Side-chain edits in a nanobody against a Campylobacteraceae cell division protein

Our target is a cell division protein from Campylobacteraceae, or possibly one domain of it.

Target sequence: MNQNEINDLMYEVSVLLEAVLYFAGVDKKYLRKAAEVYVEMIDEALDDKDLKGVDEVIEVVKFLKADHPEFFKK

Starting nanobody sequence: EVQLVESGGGVVQPGGSLRLSCAASGFTSSTYNMYWYRQAAGIERELIASITSSGHTKYVDSVKGRFTISRDNSENTMYLQMNSLRAEDTGLYYCARIGASTTIRGRRVYIPQLYWGQGTLVTVSS

Modelled complex:
Amino acid sequence: MNQNEINDLMYEVSVLLEAVLYFAGVDKKYLRKAAEVYVEMIDEALDDKDLKGVDEVIEVVKFLKADHPEFFKK
Amino acid sequence: EVQLVESGGGVVQPGGSLRLSCAASGFTSSTYNMYWYRQAAGIERELIASITSSGHTKYVDSVKGRFTISRDNSENTMYLQMNSLRAEDTGLYYCARIGASTTIRGRRVYIPQLYWGQGTLVTVSS
């Protein structure tokens, strides 16, 4: 896989993360901040949890909602 | 420019104490999760302690009860208080911040990037 393909995949994953957060209830004006905090808290949110696949993402989003309710639409 | 400068390392006897400092510049450290790592000779750098932006702390089992993270937000500085030091605690200690996004070819991507300083050496010897 060449560098252009890697960069394209990273971008595609990043916009998909924003879409996941949007549909999970994050206000559009907070999408960048929520995605950044999501990435920062993955290890903390999943610590000592034996989760795999989509359940990892669901757990981090739950952790984000609990820790940063201000990002989410009322 | 993001910079992290560790200090406070030194030579100490087993059972002794040291307090490490992590001076941050180029960002407000209290709004980020911050981490302490250490690296013994011939071993990969290992995470030993963390503090979240909300103030929650975590420690690996080998340092629990002996090490304590704290922050001084007015000095933009994080600390690691190390008590009851053991020979196996010898190593180079780094503080770290995880960056969460960057721009590649004008596009925002969310990938973790570690920022850390040059480290401060802790030697525990009898």
């Amino acid at each position: 896989m060449n560098q252009n393909e890697i960069n394209d995949l990273m971008y595609e994953v990043s916009v998909l993360l924003e879409a996941v957060l949007y549909f999970a209830g994050v206000d559009k004006k907070y999408l960048r901040k929520a995605a950044e905090v999501y990435v920062e808290m993955i290890d903390e949110a999943l610590d000592d949890k034996d989760l795999k696949g989509v359940d990892e993402v669901i757990e981090v989003v739950k952790f984000l909602k609990a820790d940063h309710p201000e990002f989410f639409k009322k | 420019e993001v910079q992290l400068v560790e200090s406070g390392g030194g030579v100490v006897q087993p059972g002794g104490s040291l307090r490490l400092s992590c001076a941050a510049s180029g960002f407000t450290s209290s709004t980020y999760n911050m981490y302490w790592y250490r690296q013994a000779a011939g071993i990969e750098r290992e995470l030993i302690a963390s503090i979240t932006s909300s103030g929650h702390t975590k420690y690996v089992d080998s340092v629990k009860g002996r090490f304590t993270i704290s922050r001084d937000n007015s000095e933009n500085t994080m600390y690691l208080q190390m008590n009851s030091l053991r020979a196996e605690d010898t190593g180079l200690y780094y503080c770290a911040r995880i960056g969460a996004s960057t721009t590649i070819r004008g596009r925002r991507v969310y990938i973790p990037q570690l920022y850390w300083g040059q480290g401060t050496l802790v030697t525990v010897s009898s």

Every structure and outcome here is computed rather than measured, with each effect judged by comparing predicted interfaces.

1. Following Ala100→Arg, the predicted complex is about as stable as that of the starting design, our first reference. Ala100, in the binder's CDR3 loop, rests against target Glu36, Val39 and Glu40. Arginine forms a salt bridge with Glu40, but gives up Val39 and brings its positive charge near target Lys33. The gain and the costs may cancel, and we keep alanine.

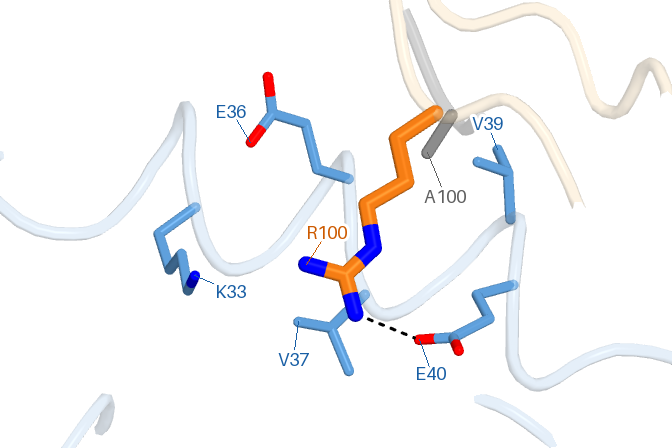
Ala100→Arg, with the old side chain in gray, the new one in orange, and target Lys33, Glu36, Val39 and Glu40 among the residues in blue. Each close-up shows one of several predicted models, with close polar atoms joined by dashes; the discussion ignores those that don't recur across predictions.

2. The Arg108→Glu variant is predicted to bind less strongly than the reference. This CDR3 arginine lies near target Arg32, so on paper, reversing its charge should turn repulsion into attraction. Yet the variant cannot be placed reliably on the target, and the contacts do not tell us why. Arg108 stays.

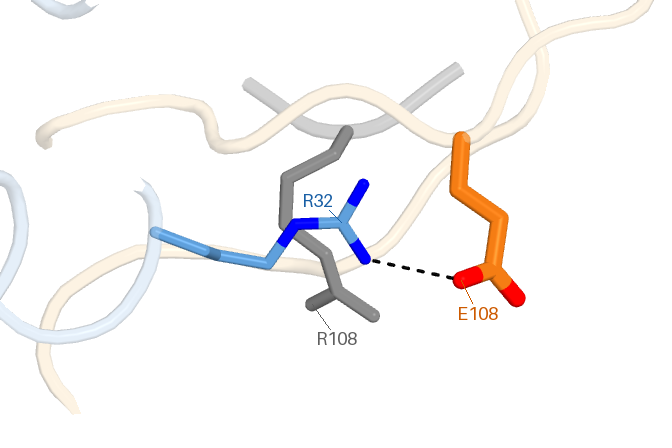
Arg108→Glu beside target Arg32.

3. On this prediction, Ile104→His would make binding weaker. Ile104, also in CDR3, lies against target Asn7, while the histidine variant has no dependable binding arrangement. A branched, nonpolar side chain may fit this surface better than a polar ring, and we keep isoleucine.

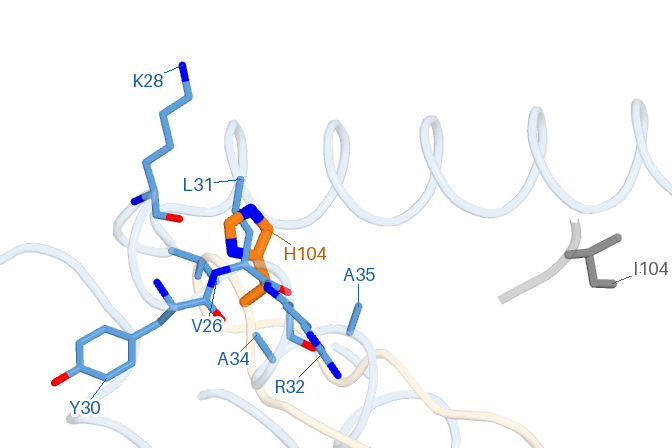
Ile104→His, with the variant laid onto the reference pose and target residues including Lys28, Tyr30, Leu31 and Arg32 drawn.

4. Following Asn33→Lys, the modelled complex is far more stable. In CDR1, the asparagine makes a hydrogen bond to the backbone of target Glu40. Lysine instead lies along target Asp43 and Glu44 and forms salt bridges with Asp43 and Asp47. Other binder residues join in: Tyr32 meets target Glu40, Tyr35 hydrogen-bonds to target Asp43, and the Ser53 backbone bonds to target Glu44. A long, positive side chain seems well matched to this acidic patch. This variant becomes the reference.

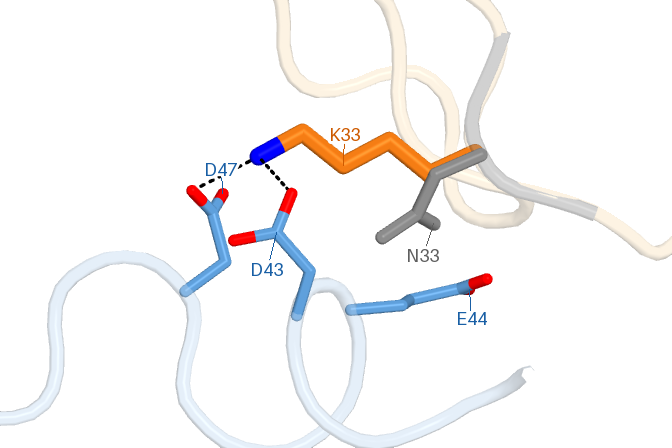
Asn33→Lys with target Asp43, Glu44 and Asp47, the old binder laid onto the new pose.

5. For Gly99→Tyr + Arg108→Met + Tyr110→Phe, predicted binding is far weaker than for the reference. All three edits are in CDR3. Beforehand, Gly99 only grazes target Glu40, and Arg108 leans on target Arg32. Tyr110 nestles among target Ser14, Leu17, Glu18, Arg32, Ala35 and Glu36, with hydrogen bonds from its side chain to Glu18 and from its backbone to Ser14. Afterwards, the binder's placement is uncertain. Losing the tyrosine hydroxyl could contribute, but we cannot separate the edits, and none is kept.

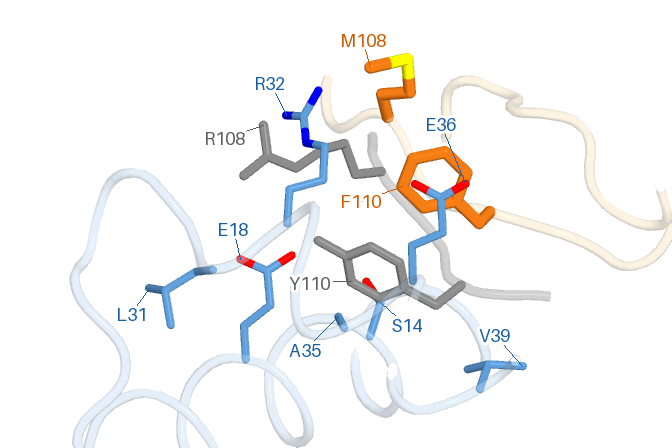
Tyr110→Phe + Arg108→Met, with target residues including Ser14, Glu18, Arg32 and Glu36.

6. Lys33→Thr would, on this prediction, weaken binding. Threonine makes no lasting contact, so the salt bridges to target Asp43 and Asp47 disappear, along with the contacts that binder Tyr32, Tyr35 and Ser53 gained when lysine arrived. Binder Lys58 and Ile98 now touch target Glu44 and Glu40, respectively, without making up the difference. Like asparagine, threonine probably lacks the reach and charge this patch favors. Lysine stays.

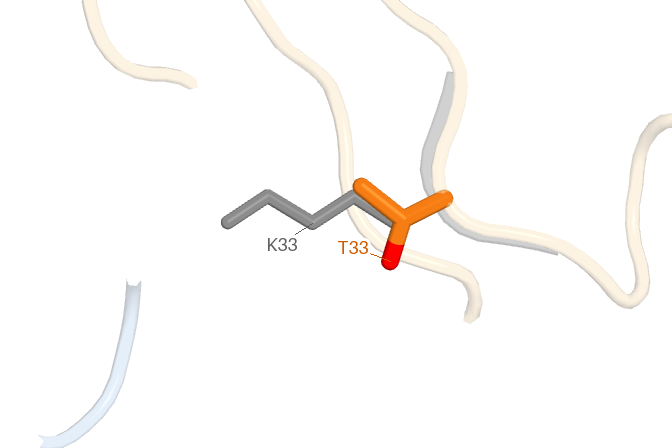
Lys33→Thr, the old binder laid onto the new pose, with no target residue near enough to draw.

7. Following Tyr110→Met, the computed complex is far less stable. The tyrosine's broad packing and its hydrogen bond to target Glu18 give way to a model with no trustworthy docking position. Methionine is large and hydrophobic, so those properties alone appear insufficient. The reference is unchanged.

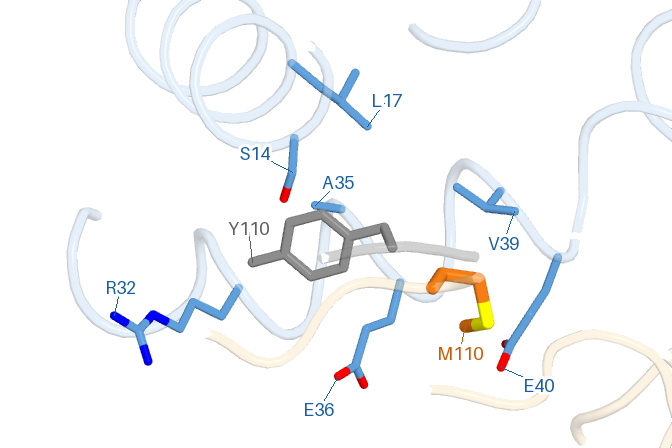
Tyr110→Met among target residues including Ser14, Leu17, Arg32 and Ala35.

8. The Tyr110→Lys variant is expected to bind far less strongly than the reference. We might imagine lysine pairing with target Glu18 or Glu36, both neighbours of the tyrosine, but no convincing complex emerges. A flexible, charged chain seems a poor substitute for a ring lying against target Leu17 and Ala35, and the edit is dropped.

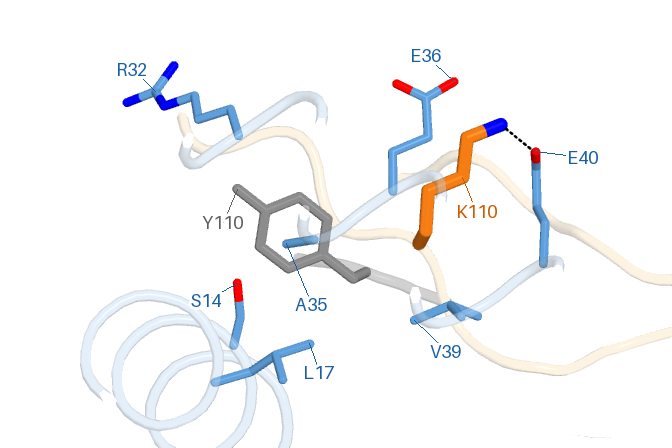
Tyr110→Lys among target residues including Leu17, Arg32, Ala35 and Glu36.

9. On this prediction, Thr31→Lys would make little difference to binding. The CDR1 threonine only brushes target Glu44, and lysine does the same, without forming a salt bridge. Positive charge merely placed near an acidic surface apparently adds little. We keep Thr31.

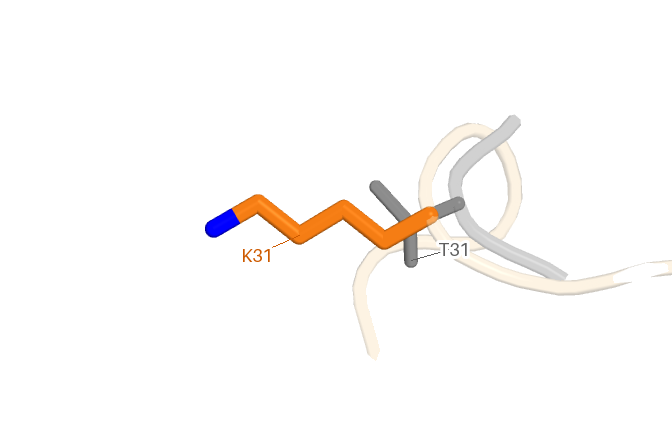
Thr31→Lys, with no target residue near enough to draw.

10. Following Tyr110→Leu, the predicted complex is far less stable. Leucine could in principle suit the nonpolar side chains of target Leu17 and Ala35, but it is shorter than tyrosine, is not flat, and offers no side-chain hydrogen bond to target Glu18. Those differences may be why the binder no longer has a well-defined position. Tyrosine remains.

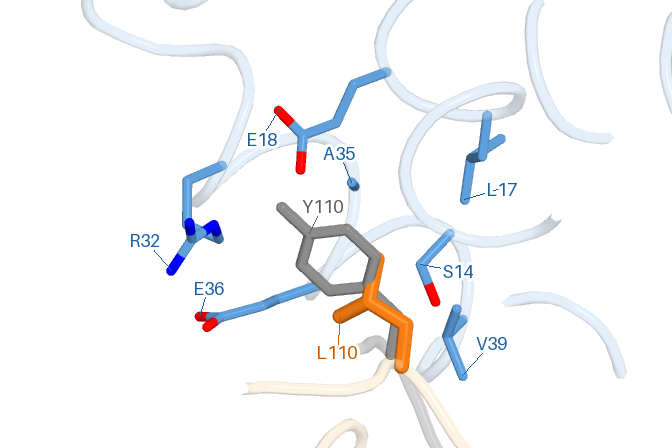
Tyr110→Leu among target residues including Ser14, Leu17, Glu18 and Ala35.

11. For Tyr110→Asn, modelled binding is far weaker than for the reference. Asparagine can make hydrogen bonds, but is probably too small to span the space between target Glu18 and Glu36, and again the docking is unreliable. Taken together, the substitutions here suggest that the site favors tyrosine's combination of a broad ring and a polar tip, so we retain it.

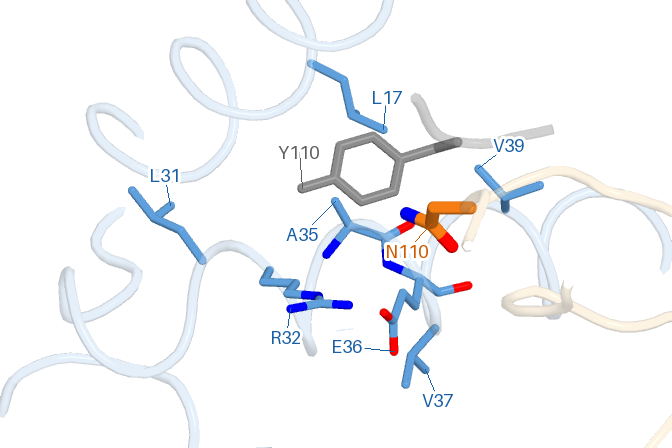
Tyr110→Asn, the variant laid onto the reference pose, with target residues including Leu17, Arg32, Ala35 and Glu36.

12. Thr31→Asn + Tyr32→His + Ser53→Arg would leave predicted binding about the same. In CDR1, Asn31 loses threonine's faint contact with target Glu44, and His32 only skims target Glu40, where tyrosine both packed and hydrogen-bonded. In CDR2, Arg53 replaces serine's hydrogen bonds to target Glu44 with packing on that residue and salt bridges to it and to target Asp67. Gains in one loop may offset losses in the other, though no edit is isolated. None is carried forward.

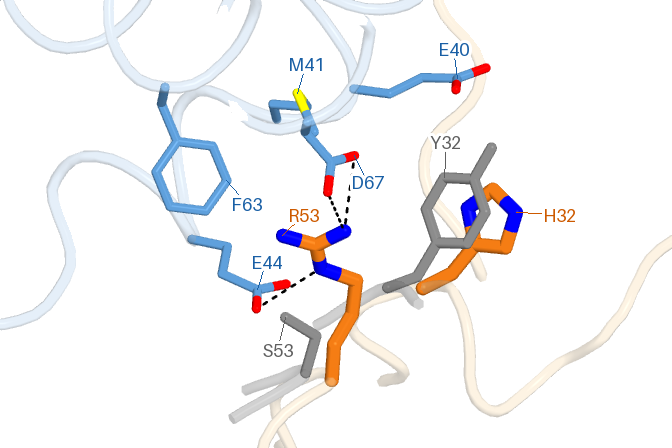
Ser53→Arg + Tyr32→His, with target Glu40, Met41, Glu44, Phe63 and Asp67.

13. Following Lys58→Tyr, the modelled complex is less stable. This CDR2 lysine forms salt bridges with Asp47 and Asp48 in a target loop, whereas tyrosine finds no consistent partner. Binder Lys33 also loses its salt bridge to target Asp43. Positive charge seems to matter here, where it meets acidic side chains directly, and the reference stands.

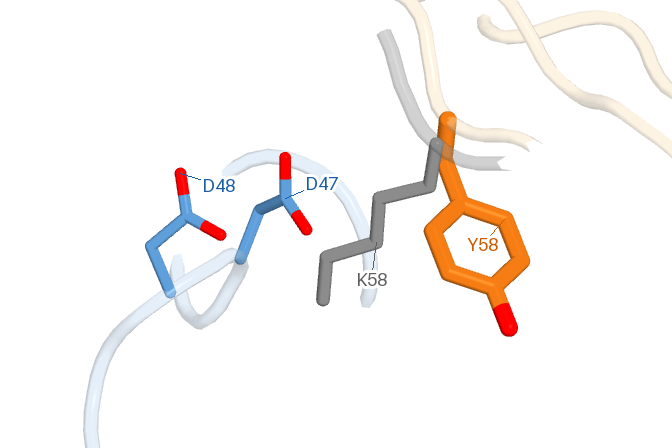
Lys58→Tyr with target Asp47 and Asp48.

14. The Ser53→Gly variant is predicted to bind less strongly than the reference. Serine hydrogen-bonds to target Glu44 through both backbone and side chain, and glycine keeps neither bond. Binder Lys33 and Tyr35 also let go of target Asp43. Removing the hydroxyl and making the backbone more flexible may loosen this whole group of contacts. Ser53 stays.

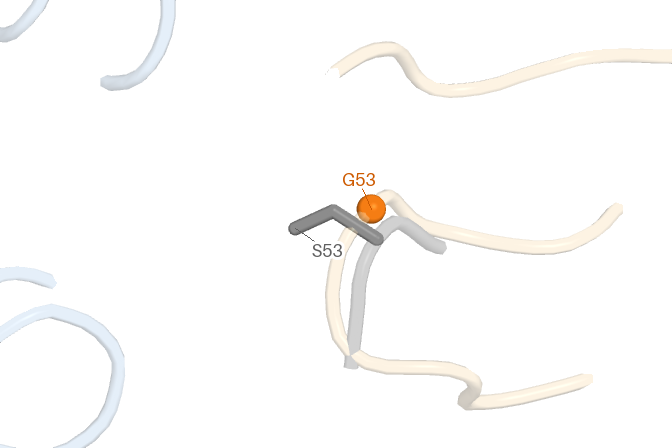
Ser53→Gly, the old binder laid onto the new pose, with no target residue near enough to draw.

15. On this prediction, Lys58→Arg + Gly99→Asn + Arg105→Lys would make binding stronger. Arg58 keeps the salt bridge to target Asp47, loses the one to Asp48, and lies against Glu44 and Asp47. Asn99 has no lasting contact, where glycine grazed target Glu40. In CDR3, Lys105 trades a salt bridge with target Asp8 for a hydrogen bond to target Asn4. The binder also shifts, bringing its Thr31 against target Glu36 and Val37 and its Lys33 against target Glu40. In exchange, binder Tyr32 leaves Glu40, and target Asp43 loses its packing with binder Lys33 and its hydrogen bond with binder Tyr35. We cannot credit any single edit, and all three enter the new reference.

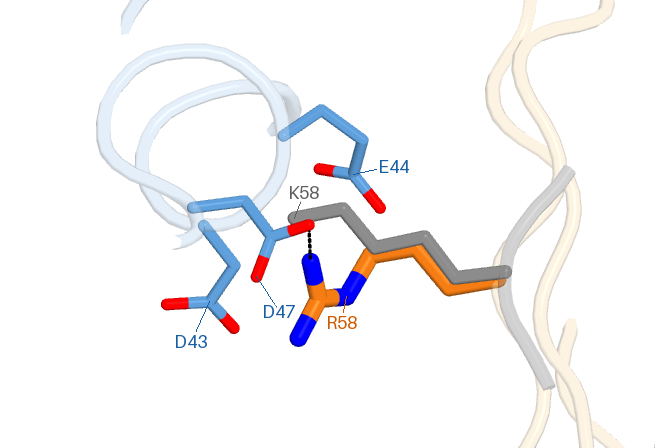
Lys58→Arg with target Asp43, Glu44 and Asp47, the old binder laid onto the new pose.

16. Following Asn99→Ile, the computed complex is more stable. Asparagine has no steady partner on the target and isoleucine only just reaches target Glu40, so direct contact explains little. The binder moves again: its Ser29 and Thr31 hydrogen-bond to target Asp67, and Thr31 leaves target Glu36 and Val37 for Phe63. Binder Lys33 comes away from target Glu40. Isoleucine may act indirectly, shaping CDR3 in a way that changes how CDR1 meets the target. This variant becomes the reference.

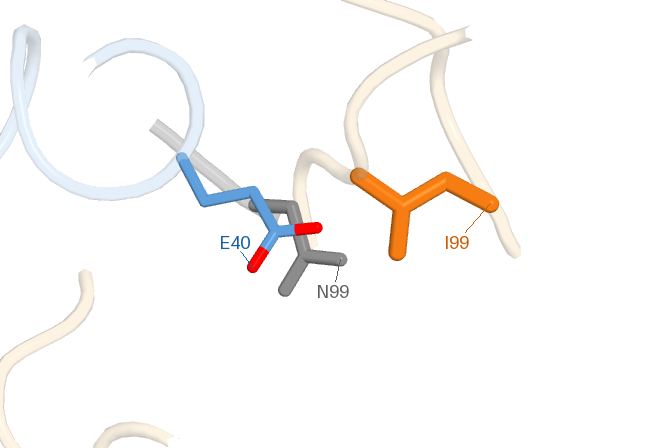
Asn99→Ile with target Glu40, the old binder laid onto the new pose.

17. The Tyr35→His variant is expected to bind less strongly than the reference. In the current reference, this CDR1 tyrosine once more hydrogen-bonds to target Asp43. Histidine makes no stable contact, probably because it is shorter. The pose changes, with the binder's Thr31 backbone bonding to target Lys33 and the binder's own Lys33 engaging target Glu40, while the CDR1 contacts with target Phe63 and Asp67 are lost. We keep Tyr35.

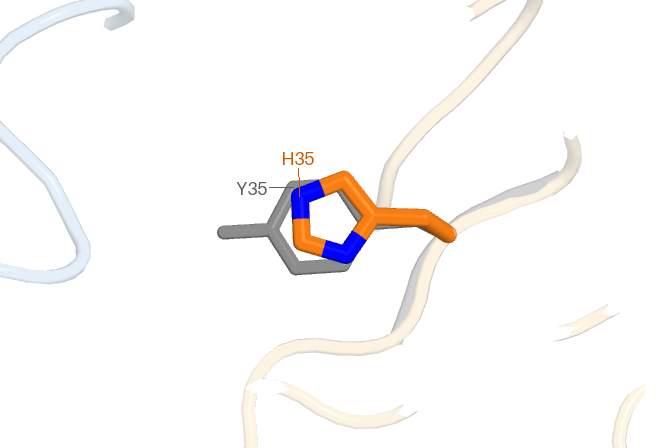
Tyr35→His, the old binder laid onto the new pose, with no target residue near enough to draw.

18. On this prediction, Thr52→Ser would make binding far weaker. The CDR2 threonine fits against target Glu44 and Asp47, while serine, just a methyl group smaller, scarcely reaches Glu44. Binder Ser101 gains packing on target Glu36, but binder Ser29 and Thr31 lose their hold on the target's Phe63 and Asp67 patch. The methyl group may help seat the binder so that those other contacts can form. Thr52 stays.

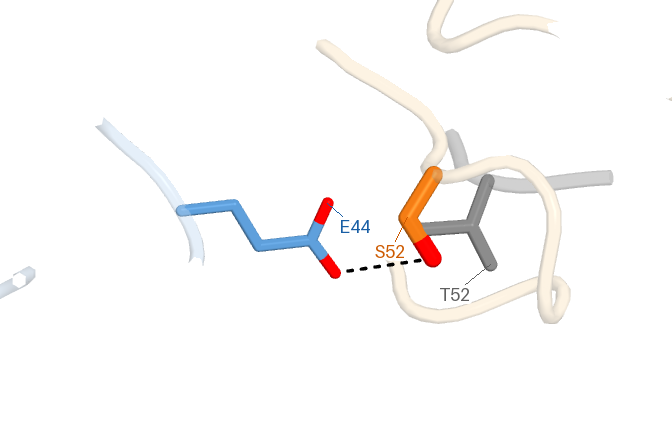
Thr52→Ser with target Glu44, the old binder laid onto the new pose.

19. Following Ala100→Lys, the predicted complex is far less stable. Lysine preserves the packing on target Glu36, Val39 and Glu40, and swaps alanine's backbone hydrogen bond to Glu40 for a salt bridge. But the binder shifts: its Lys33 engages target Glu40 and its Ser101 bonds to target Glu36, while CDR1 loses target Phe63 and Asp67. Arginine here was roughly neutral in the starting design, which had no such CDR1 contacts to lose, so the cost of a long side chain may depend on the pose. We keep alanine.

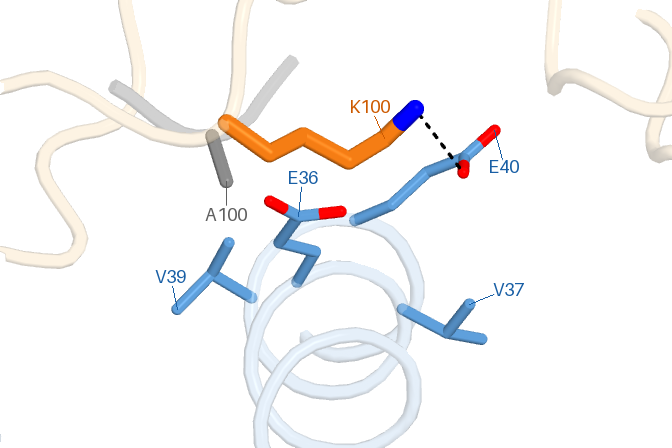
Ala100→Lys with target Glu36, Val37, Val39 and Glu40.

The best design overall is variant 16, which differs from the start by Asn33→Lys + Lys58→Arg + Gly99→Ile + Arg105→Lys. It is predicted to bind far more strongly than the starting nanobody, and its interface is modelled with confidence.

Final sequence: EVQLVESGGGVVQPGGSLRLSCAASGFTSSTYKMYWYRQAAGIERELIASITSSGHTRYVDSVKGRFTISRDNSENTMYLQMNSLRAEDTGLYYCARIIASTTIKGRRVYIPQLYWGQGTLVTVSS

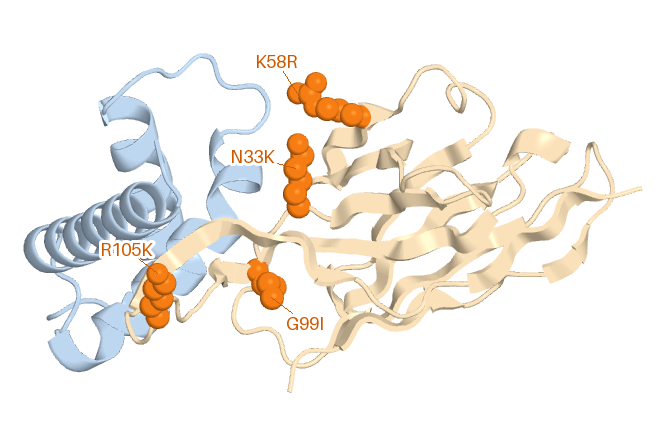
The whole final complex, with the target in pale blue, the binder in pale orange, and the side chains that differ from the start as orange spheres.

So what does this target want from a binder? Along its acidic stretch of Asp43, Glu44, Asp47 and Asp48, the predictions favor long, positive side chains that actually reach a partner: lysine at binder position 33, the clearest single gain, and lysine or arginine at 58. Around them, they favor binder Tyr35 for its hydrogen-bonding reach, Thr52 for close packing, and a side chain at 53 that can bond to target Glu44, as serine does.

In CDR3, the predictions strongly favor Tyr110, with its ring packed against the target's helices and its hydroxyl bonded to target Glu18. They also favor keeping binder Ala100 small, and prefer isoleucine to histidine at 104 and arginine to glutamate at 108. Isoleucine is preferred to asparagine at 99, perhaps because it helps CDR1 reach target Phe63 and Asp67.

Finally, the predictions argue against nonaromatic replacements at binder position 110, against shortening the side chains at 33, 35, 52 or 53, and against removing the charge at 58. Nor do they reward choosing a charge simply because an opposite one lies nearby: at binder positions 31, 100 and 108, that leaves predicted binding unchanged or weaker.